A phenylalanine on a surface loop, with an isoleucine and a glutamate close by, marks this site on tetrahydromethanopterin S-methyltransferase subunit A from Methanomicrobiales. The binder is a 115-residue nanobody. All structures and changes in binding described here come from computation, not measurement.

Target sequence: MADKTSPASGWPLVKGDFHSGDANSCVAVVTMGSHLDEQAICDAGAALCGSCKTENLGLEKVIANVIANPNIRFILLCGTEVKGHLSGQTLRALHEGGVEGGKVVGSQGAIPFIENLDDAAIKRFQAQTEIVDIMESEDLGAIKAKIAELKGKDPGAFGEAPIVVEVKE

Starting nanobody: QVQLVESGGGLVQAGGSLRLSCAASGFTSNKYIAYWYRQAPGKEREWVAAISGRLGLTEYADSVKGRFTISRDNAKNTVYLQMNSLKPEDTAVYYCYVEDRGEYWGQGTQVTVSA

In silico complex, binder last:
């Protein structure tokens, strides 16, 4: 039985286009530019599901919600990229190489500005999570199967307190 | 009432310069990312430049890099595009764009570069 902890008070902190599910789940689902049934994805066991259409503010919103909940250990990327932004590619690049001079290292997106997350927040995201990439898939059955698979590998809550950052909606 | 109003367009000979302005009003802060786009006749609208709100980070399309400079004056809530070494292929309507809890476009300003 995996250890769990309470997310930050009021989680998810950035409520916008995100649907929340079981806050103890280890899986957050990011649908990129696709319009998928987020409620069905949360009902299938995701803690959080939402789109990420931009390689700047969109990334910051995802990261803010994830590090505020130490139970989230996997980021499942699905759906299709928005041409020119490449938010999924940029999220992977940020996870691998972080941020230098306010820009995501290794991003191929046009405008990969990260201004509202400090170094501690970025390092926490990198340490807390693993990226699981099934982008180009909009198949709800495949997404649900992947959620179930990842929940079976649940390593338990990350061993540090939630991090709360201020990111605009 | 959020509004973006571009100005500074006109007719200029190749090799010349223009400075475009985008006056922004109705925003509650200057932390938004500001963009310039352009659209030539018969072509899709294309991104030209962007500037971040807090740190003033900039990015440019390859076709304008080294010739165009985006800047902002937060006291005047105005974004600029300095266009140097203009070429006929820079001829387009130039649009100011801001994303801040919504998408906001200006009406555009025409830039025409003659050979």
């Amino acid at each position: 039985m995996a250890d769990k902890t309470s997310p930050a008070s009021g989680w998810p902190l950035v409520k916008g286009d995100f649907h929340s599910g079981d806050a103890n789940s280890c899986v957050a689902v990011v649908t990129m530019g696709s319009h998928l049934d987020e409620q069905a994805i949360c009902d299938a066991g995701a803690a959080l599901c939402g789109s990420c259409k931009t390689e700047n503010l969109g990334l910051e919103k995802v990261i803010a919600n994830v590090i505020a909940n130490p139970n989230i250990r996997f980021i499942l990327l699905c759906g299709t990229e928005v041409k020119g932004h490449l938010s999924g590619q940029t999220l992977r690049a940020l996870h691998e190489g972080g941020v230098e001079g306010g820009k995501v290292v290794g991003s191929q997106g046009a405008i990969p500005f990260i201004e509202n997350l400090d170094d501690a927040a970025i390092k926490r995201f990198q340490a807390q999570t693993e990226i699981v990439d099934i982008m180009e898939s909009e198949d709800l059955g495949a997404i649900k199967a992947k959620i179930a698979e990842l929940k079976g590998k649940d390593p338990g809550a990350f061993g540090e307190a939630p991090i709360v950052v201020e990111v605009k909606e | 009432q959020v509004q973006l109003v571009e100005s500074g367009g006109g007719l200029v000979q190749a090799g010349g310069s223009l400075r475009l302005s985008c006056a922004a009003s109705g925003f509650t802060s200057n932390k938004y990312i500001a963009y310039w786009y352009r659209q030539a006749p018969g072509k899709e609208r294309e991104w030209v430049a962007a500037i971040s709100g807090r740190l003033g980070l900039t990015e440019y399309a390859d076709s304008v890099k080294g010739r165009f400079t985006i800047s902002r004056d937060n006291a005047k809530n105005t974004v600029y595009l300095q266009m140097n070494s203009l070429k006929p292929e820079d001829t387009a309507v130039y649009y100011c764009y801001v994303e801040d809890r919504g998408e906001y476009w200006g009406q555009g300003t025409q830039v025409t570069v003659s050979a």

Numbering runs sequentially along each chain, not by an antibody scheme. In the starting model, the binder's CDR2 lies across target Phe113 and reaches Lys103 and Glu115, while binder Tyr35 and Trp47 rest on target Ile111. Each variant is made from the template, the best design so far.

The first swap is lysine 31 to arginine in CDR1, where the lysine only grazes target Lys168. Predicted affinity stays about level with the template. Arg31 hydrogen-bonds to target Asn116, and the backbone of binder Gly53 to target Glu115, but these bonds may be worth little more than the ones to water they replace. The swap is not kept.

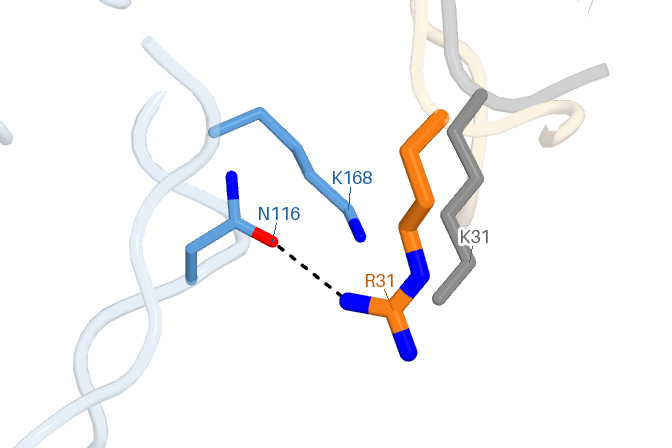
Lysine 31 to arginine near target Asn116 and Lys168, with the old side chain gray, the new one orange and target residues blue. Each close-up shows one of several predicted models, with close polar atoms joined by dashes; the text follows the consensus of the predictions, so the two can differ.

Serine 52 to glycine removes a CDR2 side chain that sits against target Phe113 and Glu115 and hydrogen-bonds to the latter. With this swap, modelled binding weakens. No reliable pose emerges, so the loss of that bond and a looser backbone are only plausible causes. Ser52 stays.

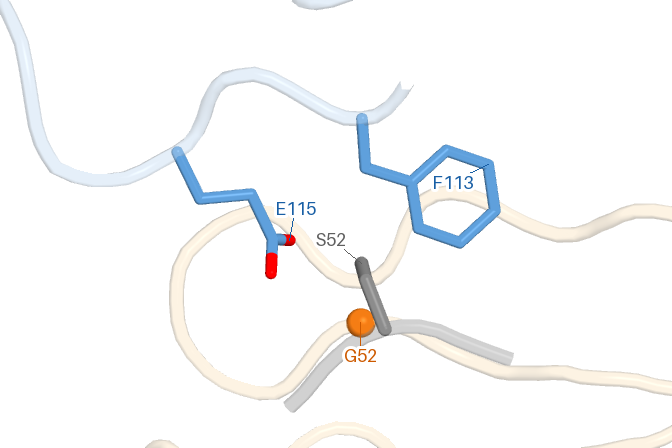
Serine 52 to glycine, with target Phe113 and Glu115.

Arginine 54 to tyrosine alters another CDR2 residue that leans on target Glu115, with hydrogen bonds involving the backbone of each partner. This binder is expected to bind less tightly and is set aside. Its placement is uncertain, but a rigid ring may fit around the glutamate less well than a flexible, positive arginine.

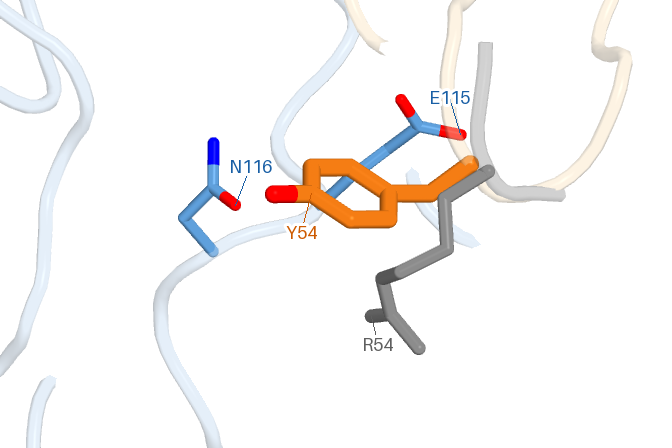
Arginine 54 to tyrosine, with target Glu115 and Asn116.

Arginine 101 to tyrosine changes a CDR3 residue that just brushes target Glu169. The variant is predicted to keep roughly the template's affinity. The ring lies against target Lys61 and Lys168, and binder Gly53 and Glu99 gain contacts, while binder Ser29 and Thr58 lose their hydrogen bonds. Gains and losses probably cancel, and the template stands.

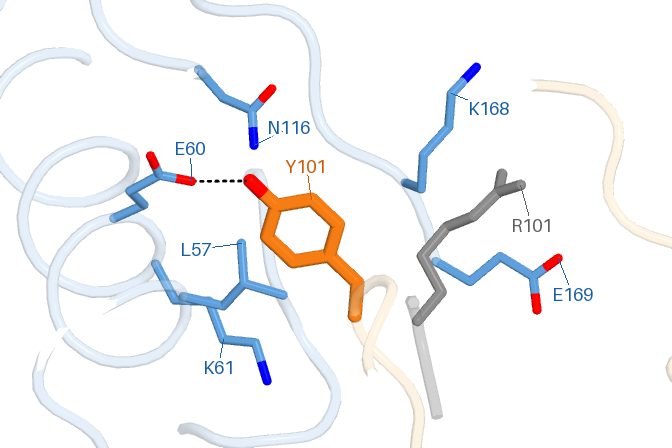
Arginine 101 to tyrosine near target Lys61, Lys168 and Glu169, with the old binder laid onto the new pose.

Lysine 31 to tryptophan comes with arginine 101 to lysine, at positions in faint contact with target Lys168 and Glu169, respectively. Computed affinity is essentially maintained. Trp31 now settles against Lys168 and Lys101 against Glu169, but this packing at the target's presumably mobile chain end seems to add little. Neither swap is retained.

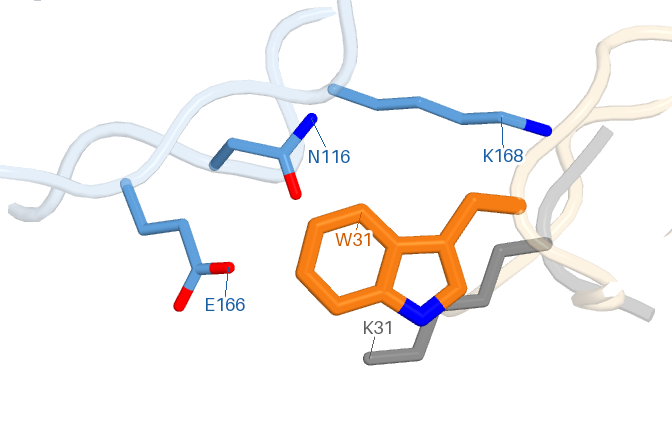
Lysine 31 to tryptophan, with target Asn116, Glu166 and Lys168.

Leucine 57 to threonine is paired with aspartate 100 to tyrosine. The CDR2 leucine covers target Gly102, Lys103 and Phe113, while the CDR3 aspartate hardly reaches target Lys168. With both swaps, predicted binding weakens, and they are dropped. There is no dependable pose to inspect. A short, polar threonine may cover Phe113 poorly, though the tyrosine could also be responsible.

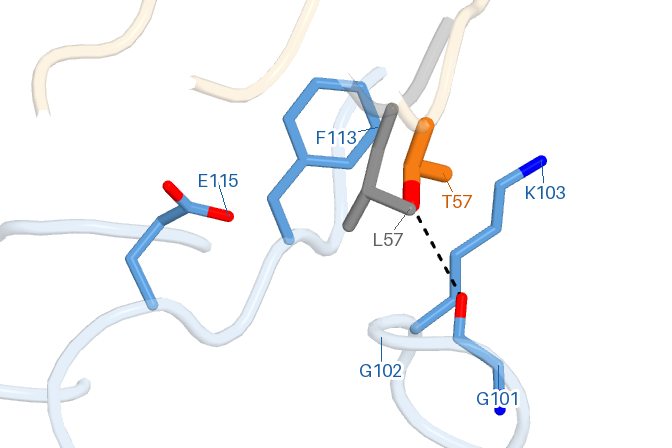
Leucine 57 to threonine, with target Gly102, Lys103 and Phe113.

Arginine 101 to aspartate reverses the charge of the residue skimming target Glu169. This binder is expected to bind about as tightly as the template. Asp101 remains at the fringe, perhaps too loosely engaged for its charge to matter. New contacts from binder Gly53 to target Glu115 and binder Glu99 to target Leu57 bring no evident benefit, and Arg101 stays.

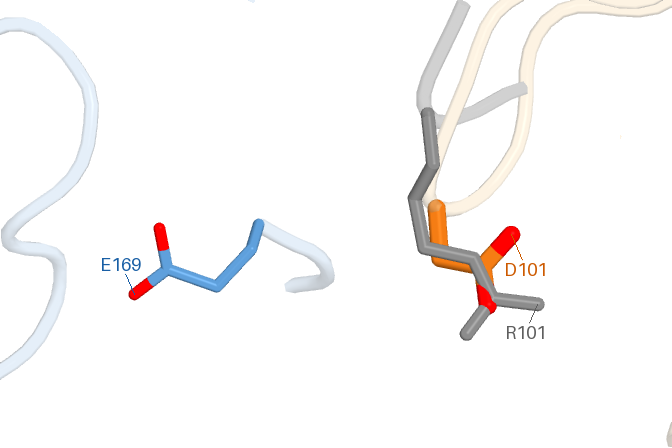
Arginine 101 to aspartate, with target Glu169.

Serine 52 to phenylalanine and glutamate 59 to tyrosine replace two CDR2 residues bordering target Phe113. The serine also hydrogen-bonds to target Glu115, and the glutamate forms a salt bridge with target Lys103. The variant is predicted to lose a great deal of affinity and is discarded. It cannot be placed with confidence. Crowding by the rings and the loss of polar partners are both plausible, and neither swap can be singled out.

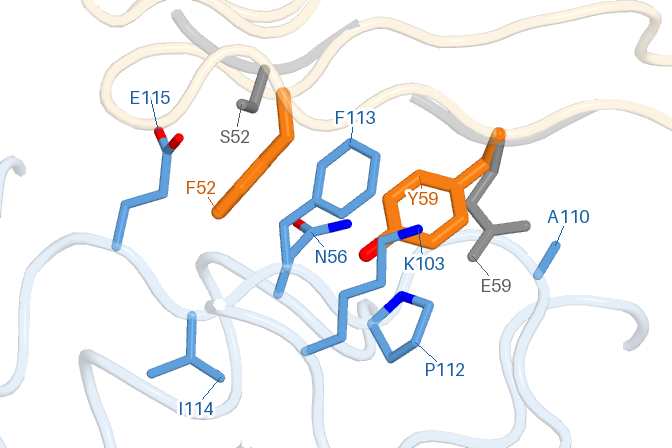
Serine 52 to phenylalanine and glutamate 59 to tyrosine, laid onto the earlier design's pose near target Lys103, Phe113 and Glu115.

Alanine 50 to valine enlarges a CDR2 side chain tucked against target Ile111 and Phe113. Predicted affinity falls sharply relative to the template. No trustworthy pose results, but the likely reading is that a methyl group already fills this space and a branched side chain holds the surfaces apart. Ala50 remains.

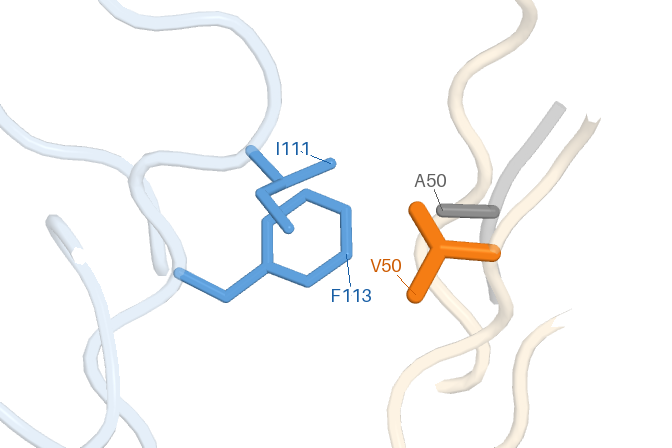
Alanine 50 to valine, with target Ile111 and Phe113.

Serine 29 to glutamine lengthens a CDR1 residue that hydrogen-bonds to target Lys168. With this swap, modelled binding holds about steady. Gln29 finds no lasting partner, while the backbone of binder Gly53 bonds to target Glu115. The serine's bond appears dispensable, and the template is unchanged.

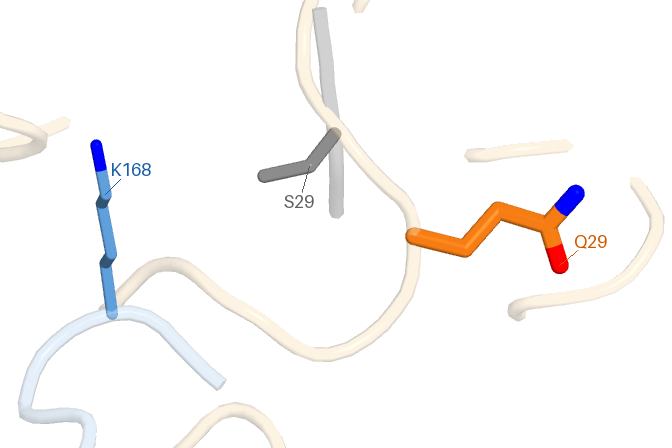
Serine 29 to glutamine, with target Lys168.

Lysine 31 to phenylalanine and tyrosine 35 to glutamine are made together in CDR1, where the lysine grazes target Lys168 and the tyrosine presses on target Ile111. This binder is predicted to bind far more tightly, and it becomes the template. Phe31 has no steady target contact, and Gln35 still meets Ile111. The new contacts belong to binder Tyr32, which now lies against target Asn56 and Leu57 and hydrogen-bonds to that leucine's backbone. Less bulk at position 35 may let CDR1 settle closer, although the two swaps are not separated here.

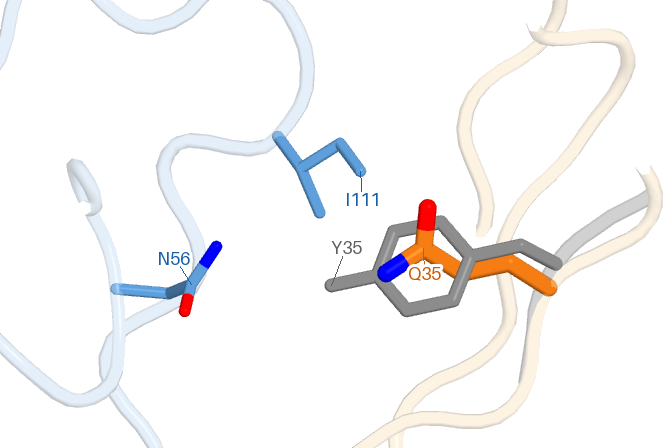
Tyrosine 35 to glutamine, with target Asn56 and Ile111.

Aspartate 100 to serine shortens and neutralizes a CDR3 residue in marginal contact with target Lys168. The variant is predicted to gain affinity and takes over as the template. Ser100 itself only brushes target Glu169, but binder Arg101 now makes a backbone-to-backbone hydrogen bond with that glutamate. Binder Tyr32 also gains packing on Glu169 while giving up packing on target Glu60. Removing a negative charge may let the target's acidic end approach.

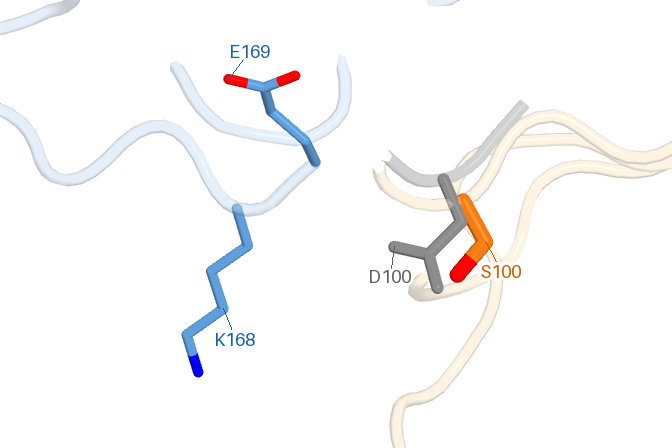
Aspartate 100 to serine, with target Lys168 and Glu169.

Arginine 54 to aspartate is combined with threonine 58 to tryptophan in CDR2. The arginine holds target Glu115 but sits near the like charge of target Lys168, and the threonine's backbone bonds to target Lys103. Computed affinity drops steeply against the template, so neither swap is kept. Asp54 forms a salt bridge with Lys168 and Trp58 preserves the backbone bond. However, position 54 lets go of Glu115, and binder Tyr32 loses contacts with target Asn56, Leu57 and Glu169. The salt bridge apparently cannot repay these losses, to which either swap may contribute.

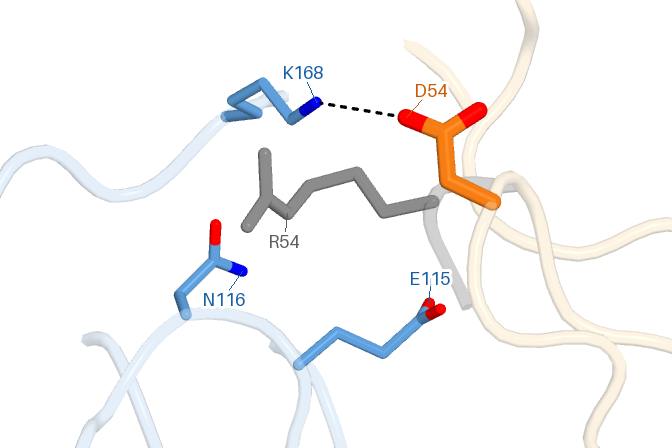
Arginine 54 to aspartate, with target Glu115, Asn116 and Lys168.

Glutamine 35 to tyrosine restores the original ring, alongside leucine 57 to tyrosine. In this template the glutamine only skims target Ile111, and the leucine covers target Gly102, Lys103 and Phe113. With the pair, predicted binding weakens greatly, and the template stands. Tyr35 rests on Ile111, while Tyr57 trades Lys103 for target Gly101 and keeps the other contacts. These modest changes do not explain so large a loss, though excess bulk at either position is possible.

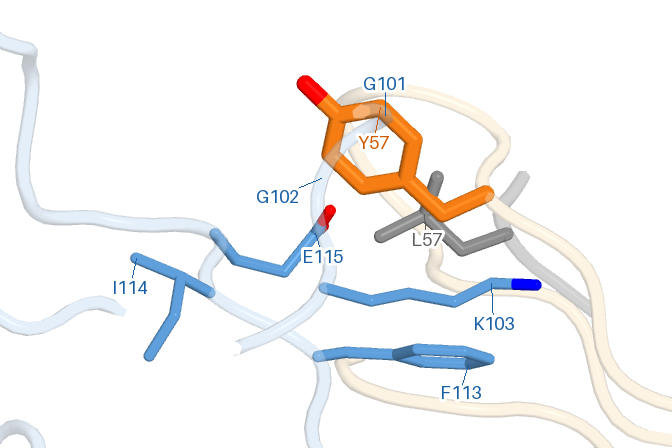
Leucine 57 to tyrosine, with target Gly101, Gly102, Lys103 and Phe113.

Leucine 55 to glycine strips the side chain from a CDR2 residue that lies on target Glu115 and bonds to it through the backbone. This binder is expected to bind less tightly and is not carried forward. Gly55 scarcely reaches the glutamate, and binder Tyr32 leaves target Asn56 and Leu57, although binder Ser29, Phe31 and Ile33 find new contacts. The leucine probably steadies the loop and, through it, the seating of the whole nanobody.

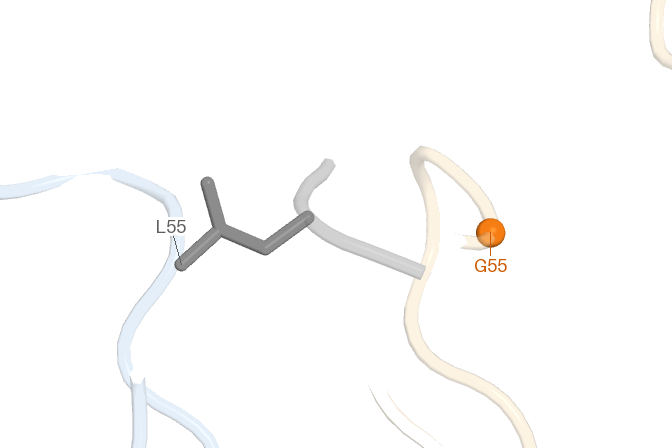
Leucine 55 to glycine, with the old binder laid onto the new pose and no target residue near enough to draw.

Tyrosine 32 to lysine accompanies leucine 57 to valine. The tyrosine touches target Asn56, Leu57, Glu115 and Glu169, and hydrogen-bonds to target Glu60 and the Leu57 backbone. The binder's own Leu57 spans target Gly102, Lys103 and Phe113. The variant is predicted to lose much of its affinity and is rejected. Lys32 retains only packing on target Leu57, Val57 no longer reaches Gly102, and binder Ile33 comes off Phe113. Both patches thin out, so either swap could account for the loss.

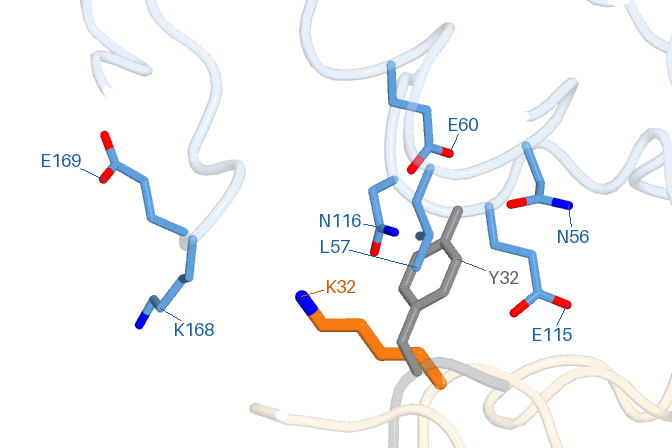
Tyrosine 32 to lysine, with target Asn56, Leu57, Glu60, Glu115 and Glu169.

Arginine 101 to aspartate is tried on the current template, where the arginine's backbone bonds to that of target Glu169. Predicted affinity decreases, and Arg101 is retained. Asp101 has no stable contact, and binder Tyr32 loses its packing on target Glu115 and Glu169. The same swap was neutral earlier, which suggests that a negative charge here becomes costly only once CDR3 engages the target's acidic end.

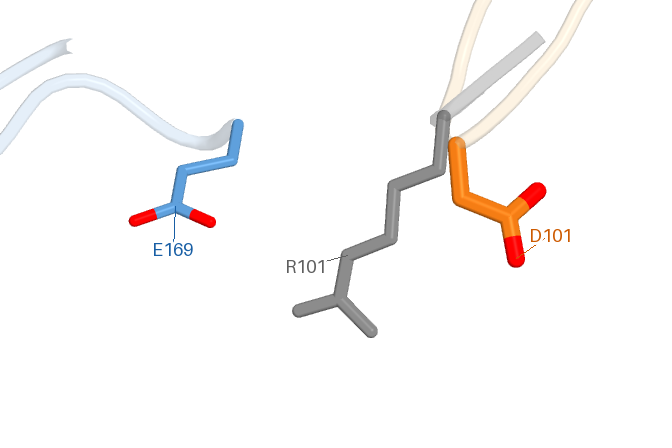
Arginine 101 to aspartate, beside target Glu169.

The best design carries lysine 31 to phenylalanine, tyrosine 35 to glutamine and aspartate 100 to serine. It is predicted to bind far better than the starting nanobody, with moderate confidence in the modelled interface.

Final sequence: QVQLVESGGGLVQAGGSLRLSCAASGFTSNFYIAQWYRQAPGKEREWVAAISGRLGLTEYADSVKGRFTISRDNAKNTVYLQMNSLKPEDTAVYYCYVESRGEYWGQGTQVTVSA

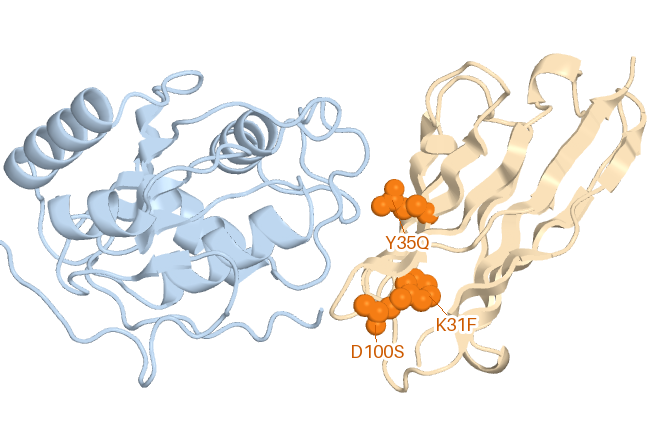
The final complex, with the target pale blue, the binder pale orange and the side chains that differ from the start as orange spheres.

The predictions favor a binder that fits closely over target Ile111 and Phe113 and surrounds target Glu115 with hydrogen bonds. On the binder, that means a small Ala50 amid the hydrophobic Ile33, Trp47 and Leu57, and a loop of Ser52, Gly53, Arg54 and Leu55 offering a hydroxyl and backbone groups to the glutamate. Binder Glu59 adds a salt bridge to target Lys103, and Tyr32 supplies a hydrogen-bonding ring at target Leu57 and Glu60. Binder positions 32, 57 and 59 were changed only in pairs, and 33, 47 and 53 not at all, so their requirements are less certain.

The predicted gains come from Phe31 with Gln35, and from a small, neutral residue at 100, all of which seem to act by helping neighbors reach the target. The models disfavor extra bulk at 50, glycine at 52 or 55, the tested replacements of Arg54, and an acid at 101 once it pairs with target Glu169. New side-chain contacts to target Lys168 bring no predicted gain in any variant that makes them.